# A nanobody against a DUF1292 domain-containing protein

The target is a DUF1292 domain-containing protein from Paenibacillaceae: MSSEDRAGTPERQSELRSRYGRQLALVSEDGSEEMYAIAAEYRLDGQVYAALQTSAMKKQDELAFFRVVPKEDGDFELDAVTDEDEWEAVAEAYDELLFSEEERS

The starting nanobody, numbered sequentially along its chain, is: ELQLVESGGGLVQAGGSLTVSCAASGFTRDIIIEGWSRQAPGKERELVAGIYRSGRIRYADTVKGRFTISRDNAKNTLYLQMNSLKPEDTAMYYCARAERHHDRGAIGKWYWGQGTQVTVSG

A model of the two together, with the target as the first chain:
Amino acid sequence: MSSEDRAGTPERQSELRSRYGRQLALVSEDGSEEMYAIAAEYRLDGQVYAALQTSAMKKQDELAFFRVVPKEDGDFELDAVTDEDEWEAVAEAYDELLFSEEERS
Amino acid sequence: ELQLVESGGGLVQAGGSLTVSCAASGFTRDIIIEGWSRQAPGKERELVAGIYRSGRIRYADTVKGRFTISRDNAKNTLYLQMNSLKPEDTAMYYCARAERHHDRGAIGKWYWGQGTQVTVSG
């Protein structure tokens, strides 16, 4: 796999999928637990991101983007991407991955 | 509320050309991603071309060199110029736009048009 492309090219990752499978639980603001499917996981400029969606979000054509931050115990912390410029770059990278045929299989 | 309306589809002979358009109404400035996808009968929807706010453009391998995506910002209109059309290009063509939810900062939403049919005979 060539990595000679310059900064800004997303690279598929599987760290969350390897740890949690196809979906993971997050606690909502109201304290309820919700299941999020992992729509994509990728590295962009050294940072790993995940695109997550609940079934309700999928019906609404919505995705949420998170930074994937490793913890010392081998688990992960997911930080919502709320900065506008970061969000734009992360969303563009997500769309770019959709042109890859591997994700469709 | 955002509305996307495709137009310009039709019947064309193999080897011909066609341009489809997507007019957007409801906002003009916060487009992050715009693109085209298509779905042939009995097949899954596939991405065809994308244009990003950064200025980057992507094409599916099956259309590279034949299709050109472009945007007219003054008219808020996205175009797909299709040349050297083949019967396998027959599909419903959908435009899409993605934007960030202002109130739910990490969440984005993808909007789709109703599609325009392109049929390539021969």

All structures and binding outcomes here are computed predictions, not measurements.

## The CDR2 and CDR3 contacts

Carrying Tyr52Phe, the binder is predicted to bind far worse than the starting design, our initial reference. In CDR2, Tyr52 lies against the target's helical Glu92 and Asp95 and hydrogen-bonds to Asp95. Phenylalanine lacks the hydroxyl, a plausible cause, although this candidate cannot be placed reliably on the target.

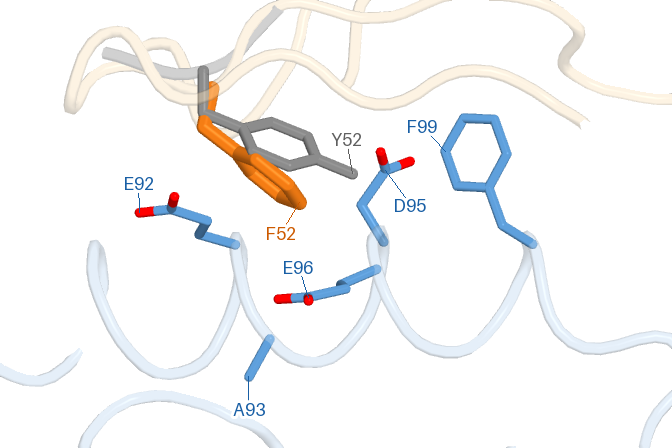
Tyr52Phe overlaid on the earlier pose near target Glu92 and Asp95, with the old side chain gray, the new one orange and target residues blue. Here and below, any dashes link polar atoms that lie close in one sampled model; the text follows the consensus of the predictions, so the two can differ.

In the Gly108Ala candidate, predicted recognition improves. This CDR3 position keeps its backbone hydrogen bond to target Leu63, and the added methyl reaches target Phe65 and Trp87. That nonpolar packing probably outweighs the contacts lost at binder His101, Ala106 and Trp110. This becomes the reference.

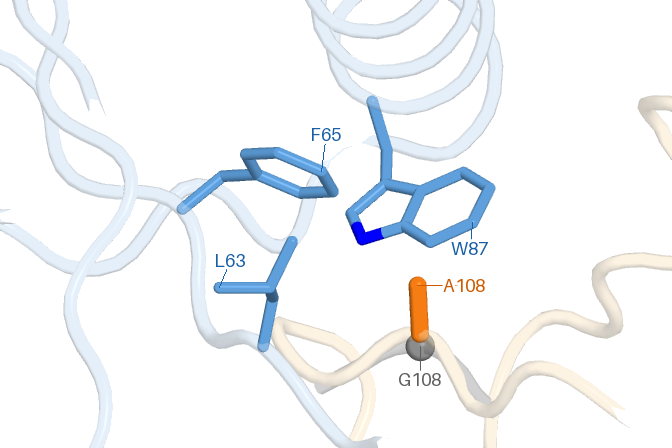
Gly108Ala beside target Leu63, Phe65 and Trp87.

The candidate with Ser54Ile and Arg56Lys is expected to associate far less readily than the reference. Ser54 hydrogen-bonds to target Glu92, which isoleucine only grazes. Arg56 forms salt bridges with target Glu92 and Glu96, while lysine retains only the latter. Both CDR2 edits withdraw from Glu92, so either could be responsible.

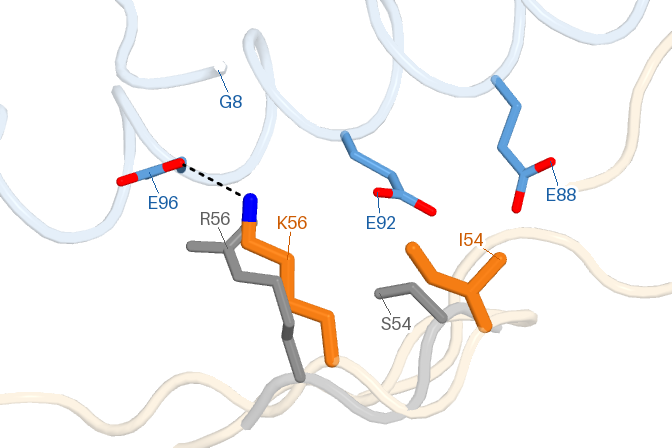
Ser54Ile and Arg56Lys near target Glu88, Glu92 and Glu96.

With Arg58Leu and Arg100Tyr introduced, computed affinity falls sharply. In CDR2, Leu58 still rests on target Glu96 and Phe99 but loses the Glu96 salt bridge. In CDR3, Tyr100 preserves the contacts with target Thr82, Glu84 and Trp87. Removing positive charge opposite an acidic surface may be the cost, though packing also thins elsewhere.

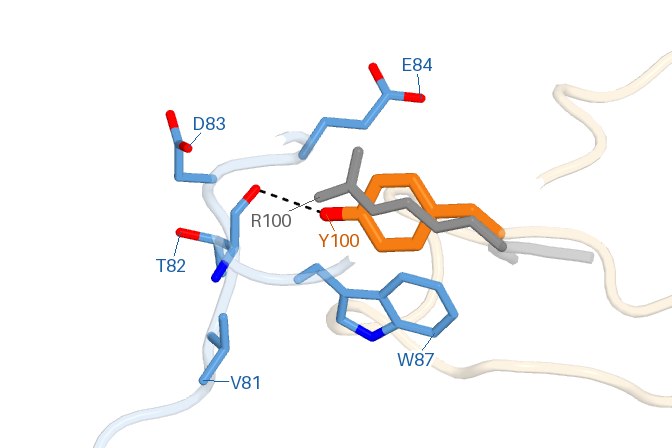
Arg100Tyr beside target Thr82, Glu84 and Trp87.

## The target's Asp95 helix and Glu62 strand

Carrying Ile33Leu and Ile107Val, the binder is impaired in modelled binding. In CDR1, leucine meets target Asp95 as isoleucine does, though binder Ile32 loses target Glu88. In CDR3, the shorter valine keeps target Met57 and Glu62 but gives up Ala64. Looser packing at either site could explain the decline.

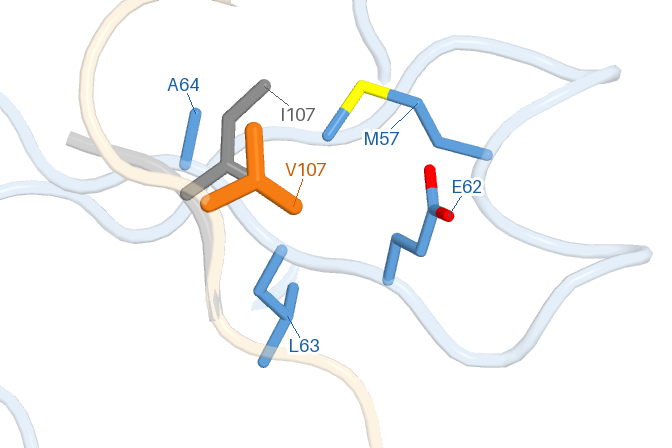
Ile107Val near target Met57, Glu62 and Ala64.

In a candidate adding Tyr52Phe to the Ala108 reference, predicted recognition is far poorer. The ring touches target Glu92, Asp95, Glu96 and Phe99, but the Asp95 hydrogen bond is gone, and binder Trp110 leaves target Leu63 and Tyr94. Broader ring contact apparently cannot replace the hydroxyl.

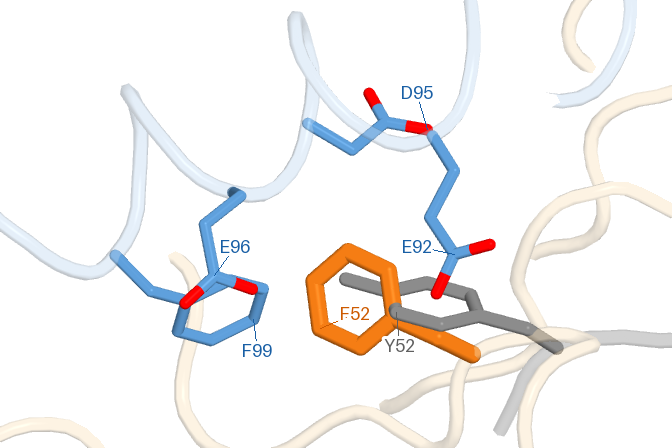
Tyr52Phe against target Glu92, Asp95, Glu96 and Phe99.

The candidate with Arg104Glu and Ile107Leu is expected to associate about as readily as the reference, which stays in place. A CDR3 salt bridge to target Glu62 becomes a like-charge encounter, and Leu107 keeps target Glu62 and Ala64 while losing Met57. These contacts do not explain the tolerance; perhaps that salt bridge contributes little.

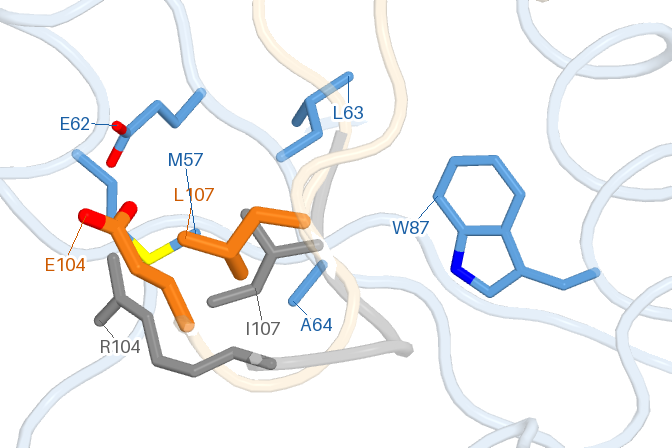
Arg104Glu and Ile107Leu near target Met57, Glu62 and Ala64.

With Trp110Tyr introduced, computed affinity falls. This CDR3 residue retains its backbone hydrogen bond to target Asp61 but no longer leans on Leu63 and Tyr94. The larger indole seems better able to span that hydrophobic patch.

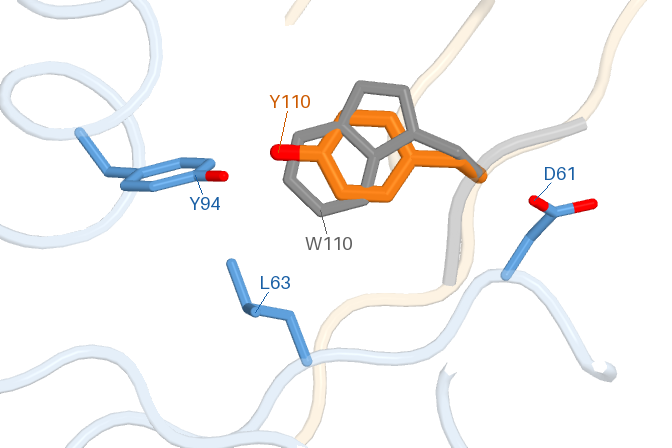
Trp110Tyr beside target Asp61, Leu63 and Tyr94.

Carrying Tyr52Phe and Ile107Val, the binder is greatly impaired in predicted binding. Valine here keeps all of isoleucine's partners, whereas Phe52 lacks the hydrogen bond to target Asp95, and binder Arg100 slips off target Glu84. Given its effect alone, Tyr52Phe is the likelier cause.

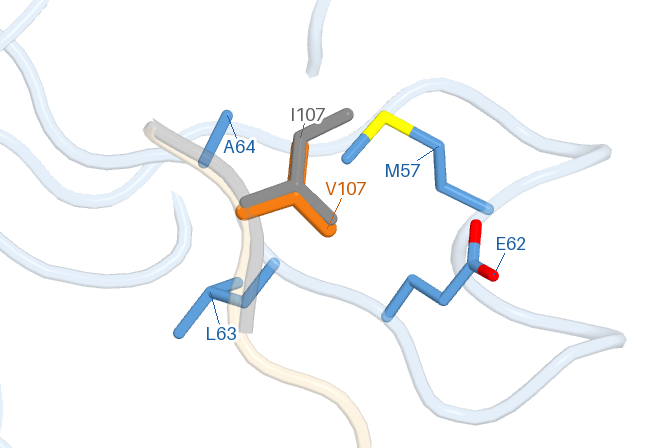
Ile107Val among target Met57, Glu62, Leu63 and Ala64.

In the candidate combining Tyr52Phe and Ala108Arg, modelled recognition is poorer than in the reference. Arg108 keeps alanine's contacts, adds packing against target Leu63 and Tyr94, and forms a salt bridge with Asp95. This may partly offset the missing Tyr52 hydroxyl, since the decline is milder than with Tyr52Phe alone.

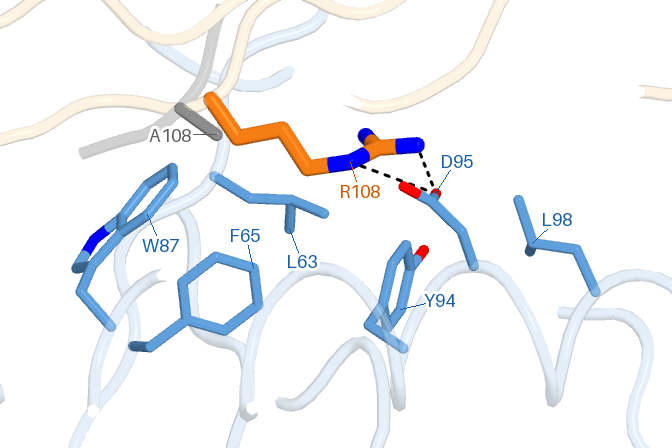
Ala108Arg among target Phe65, Trp87, Tyr94 and Asp95.

## CDR1 and the neighbouring loops

The candidate with Ile32Lys and His101Tyr is expected to associate far less readily. Lys32 stays against target Trp87 and trades Glu88 packing for a Glu84 salt bridge. In CDR3, Tyr101 hydrogen-bonds to target Glu62, which histidine scarcely reaches. These gains leave the result unexplained, though position 32 may prefer a nonpolar side chain.

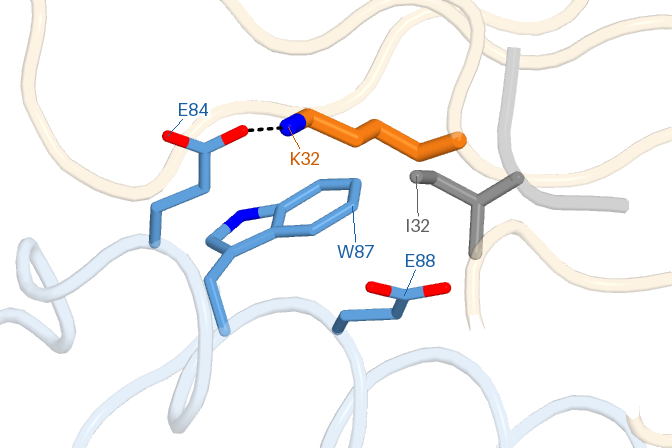
Ile32Lys near target Glu84, Trp87 and Glu88.

With Ile33Ala and Arg56Tyr introduced, computed affinity drops steeply, and no dependable binding arrangement emerges. In the reference, Ile33 touches target Asp95 and Arg56 pairs with target Glu92 and Glu96. Shortening one and neutralizing the other plausibly weakens the hold on this helix.

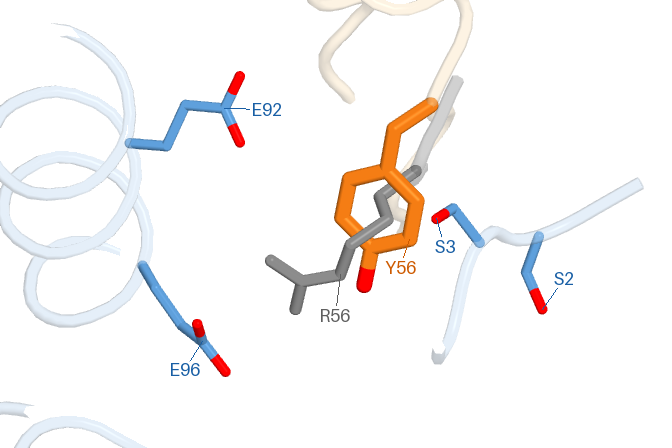
Arg56Tyr with target Ser2, Ser3, Glu92 and Glu96.

Carrying Ser54Lys and Trp110Tyr, the binder is predicted to bind more weakly. Lys54 gives up the hydrogen bond to target Glu92 and meets the target's N-terminal Asp5 and Arg6, forming a salt bridge with Asp5. Tyr110 keeps target Asp61 and Leu63 but loses Tyr94. The new charge pair apparently does not rescue the smaller ring.

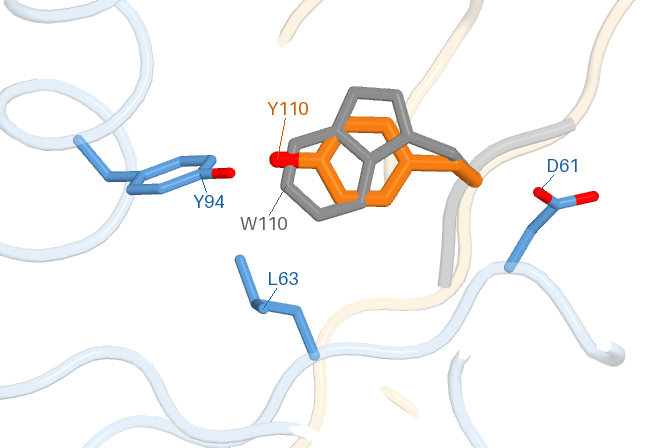
Trp110Tyr near target Asp61, Leu63 and Tyr94.

In the Ile33Lys candidate, modelled recognition is far poorer. Lysine keeps the contact with target Asp95 and adds a salt bridge, while binder Ser54 loses its hydrogen bond to target Glu92. Stripping water from a charged group here may cost more than the ion pair returns.

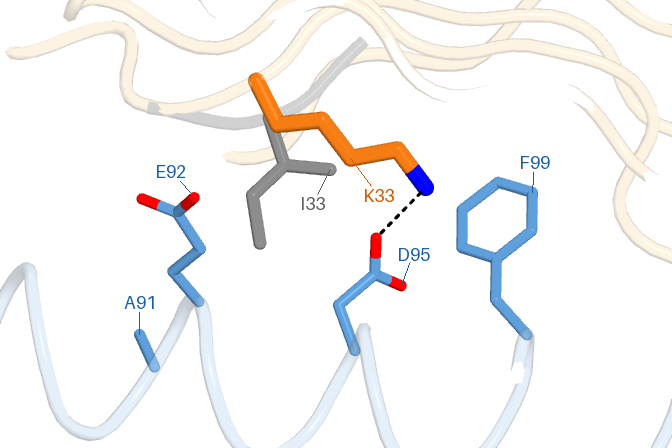
Ile33Lys beside target Ala91, Glu92, Asp95 and Phe99.

The candidate with Ile33Arg and Ala108His is expected to associate much less readily. Arg33 gains a salt bridge to target Asp95, and His108 adds packing against target Leu63. However, binder Tyr52 and Ser54 lose their hydrogen bonds to the helix, suggesting that one or both larger residues unsettle CDR2.

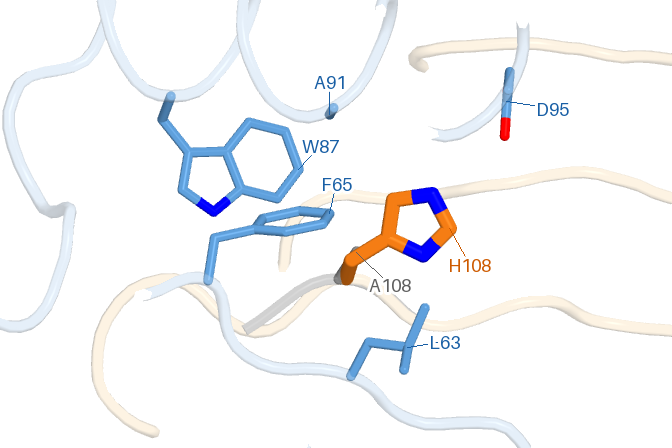
Ala108His among target Leu63, Phe65 and Trp87.

## The surface around target Trp87

With Ala106Ser and Ile107Val introduced, computed affinity rises, and both edits enter the reference. Ser106 keeps the backbone's hydrogen bonds to target Phe65 and Trp87, and Val107 still meets target Met57, Glu62 and Ala64. The unchanged contacts do not explain the gain, and neither edit can be credited separately.

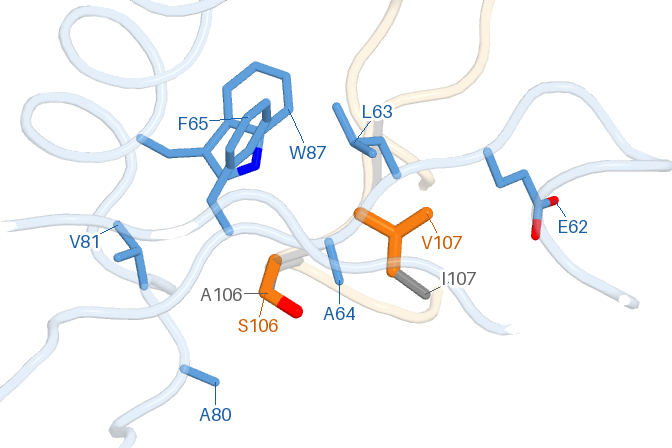
Ala106Ser and Ile107Val beside target Glu62, Ala64, Phe65 and Trp87.

Carrying Tyr52Phe, the binder is predicted to bind far worse than this new reference. The ring gains contact with target Glu96, but its hydrogen bond to Asp95 disappears, as does that between binder Ser54 and target Glu92. The hydroxyl again appears important.

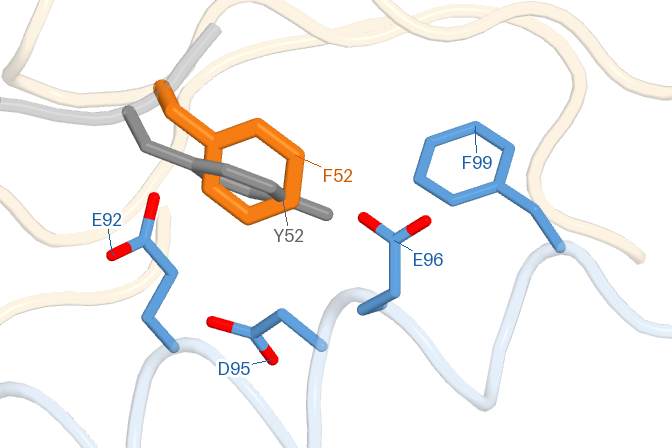
Tyr52Phe near target Glu92, Asp95, Glu96 and Phe99.

In the candidate combining Gly105Asn and Trp110Pro, modelled recognition is far poorer, and its placement is uncertain. In the reference, the backbones of Gly105 and Trp110 hydrogen-bond to target Trp87 and Asp61, respectively. Proline removes both the indole and the backbone amide hydrogen at 110, a likely liability, although Asn105 may contribute.

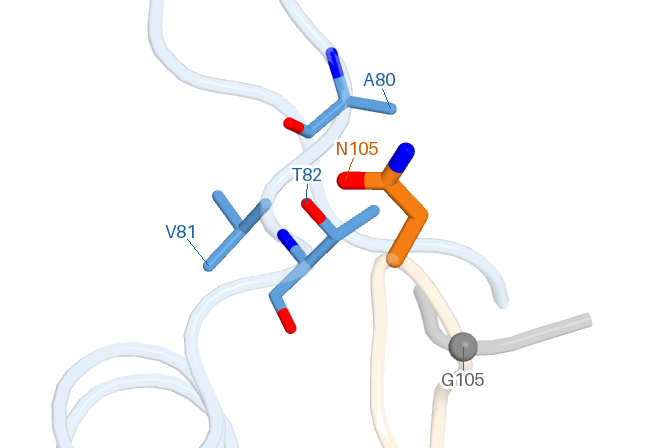
Gly105Asn overlaid on the earlier pose near target Ala80, Val81 and Thr82.

With Arg53Lys and Gly105Pro introduced, computed affinity rises, and both edits are kept. In CDR2, Lys53 retains the salt bridge to target Glu88 and adds packing there. Pro105 preserves the backbone hydrogen bond to target Trp87 and settles against Thr82, perhaps also stiffening CDR3. Either edit could supply the gain.

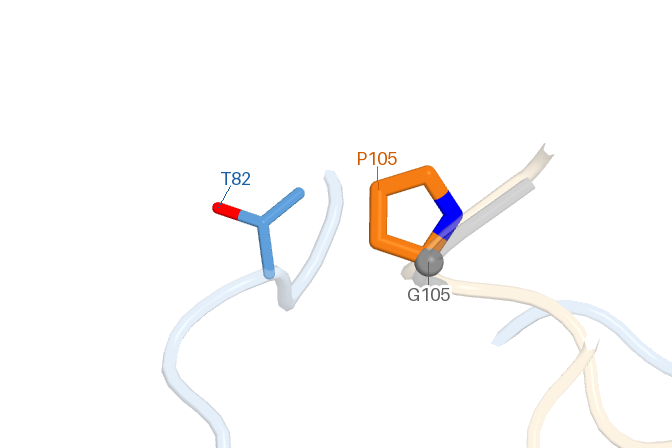
Gly105Pro beside target Thr82.

## The whole interface

The best design carries Arg53Lys, Gly105Pro, Ala106Ser, Ile107Val and Gly108Ala. It is predicted to bind far better than the start, with a confidently modelled interface.

Its sequence is: ELQLVESGGGLVQAGGSLTVSCAASGFTRDIIIEGWSRQAPGKERELVAGIYKSGRIRYADTVKGRFTISRDNAKNTLYLQMNSLKPEDTAMYYCARAERHHDRPSVAKWYWGQGTQVTVSG

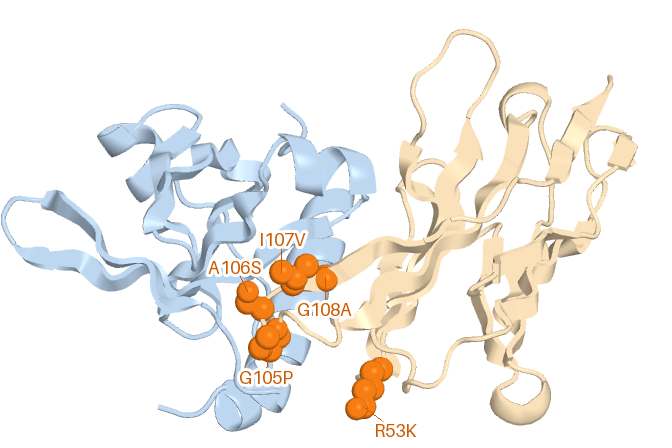
The final complex, with the target pale blue, the binder pale orange and side chains that differ from the start as orange spheres.

Along the target's acidic helix, the predictions favor a binder with hydrogen-bond donors and positive charges in CDR2. Tyr52, bonded to target Asp95, has the clearest support. Lys53, Ser54, Arg56 and Arg58 face target Glu88, Glu92 and Glu96, though their evidence comes from paired edits. In CDR1, nonpolar Ile32 and Ile33 are favored despite the acidic surroundings.

In CDR3, the predictions favor backbone pairing with target Asp61, Leu63 and Phe65, carried by a compact stretch of Pro105, Ser106, Val107 and Ala108 together with a large aromatic at 110. Ala108 supplies a methyl against target Phe65 and Trp87, while Trp110 covers target Leu63 and Tyr94.

The predictions argue against removing the hydroxyl at binder position 52, shrinking Trp110, putting a positive charge at 33, or replacing Arg58 and Arg100 together. On this acidic target, they favor preserving the existing hydrogen bonds and close packing over simply adding salt bridges.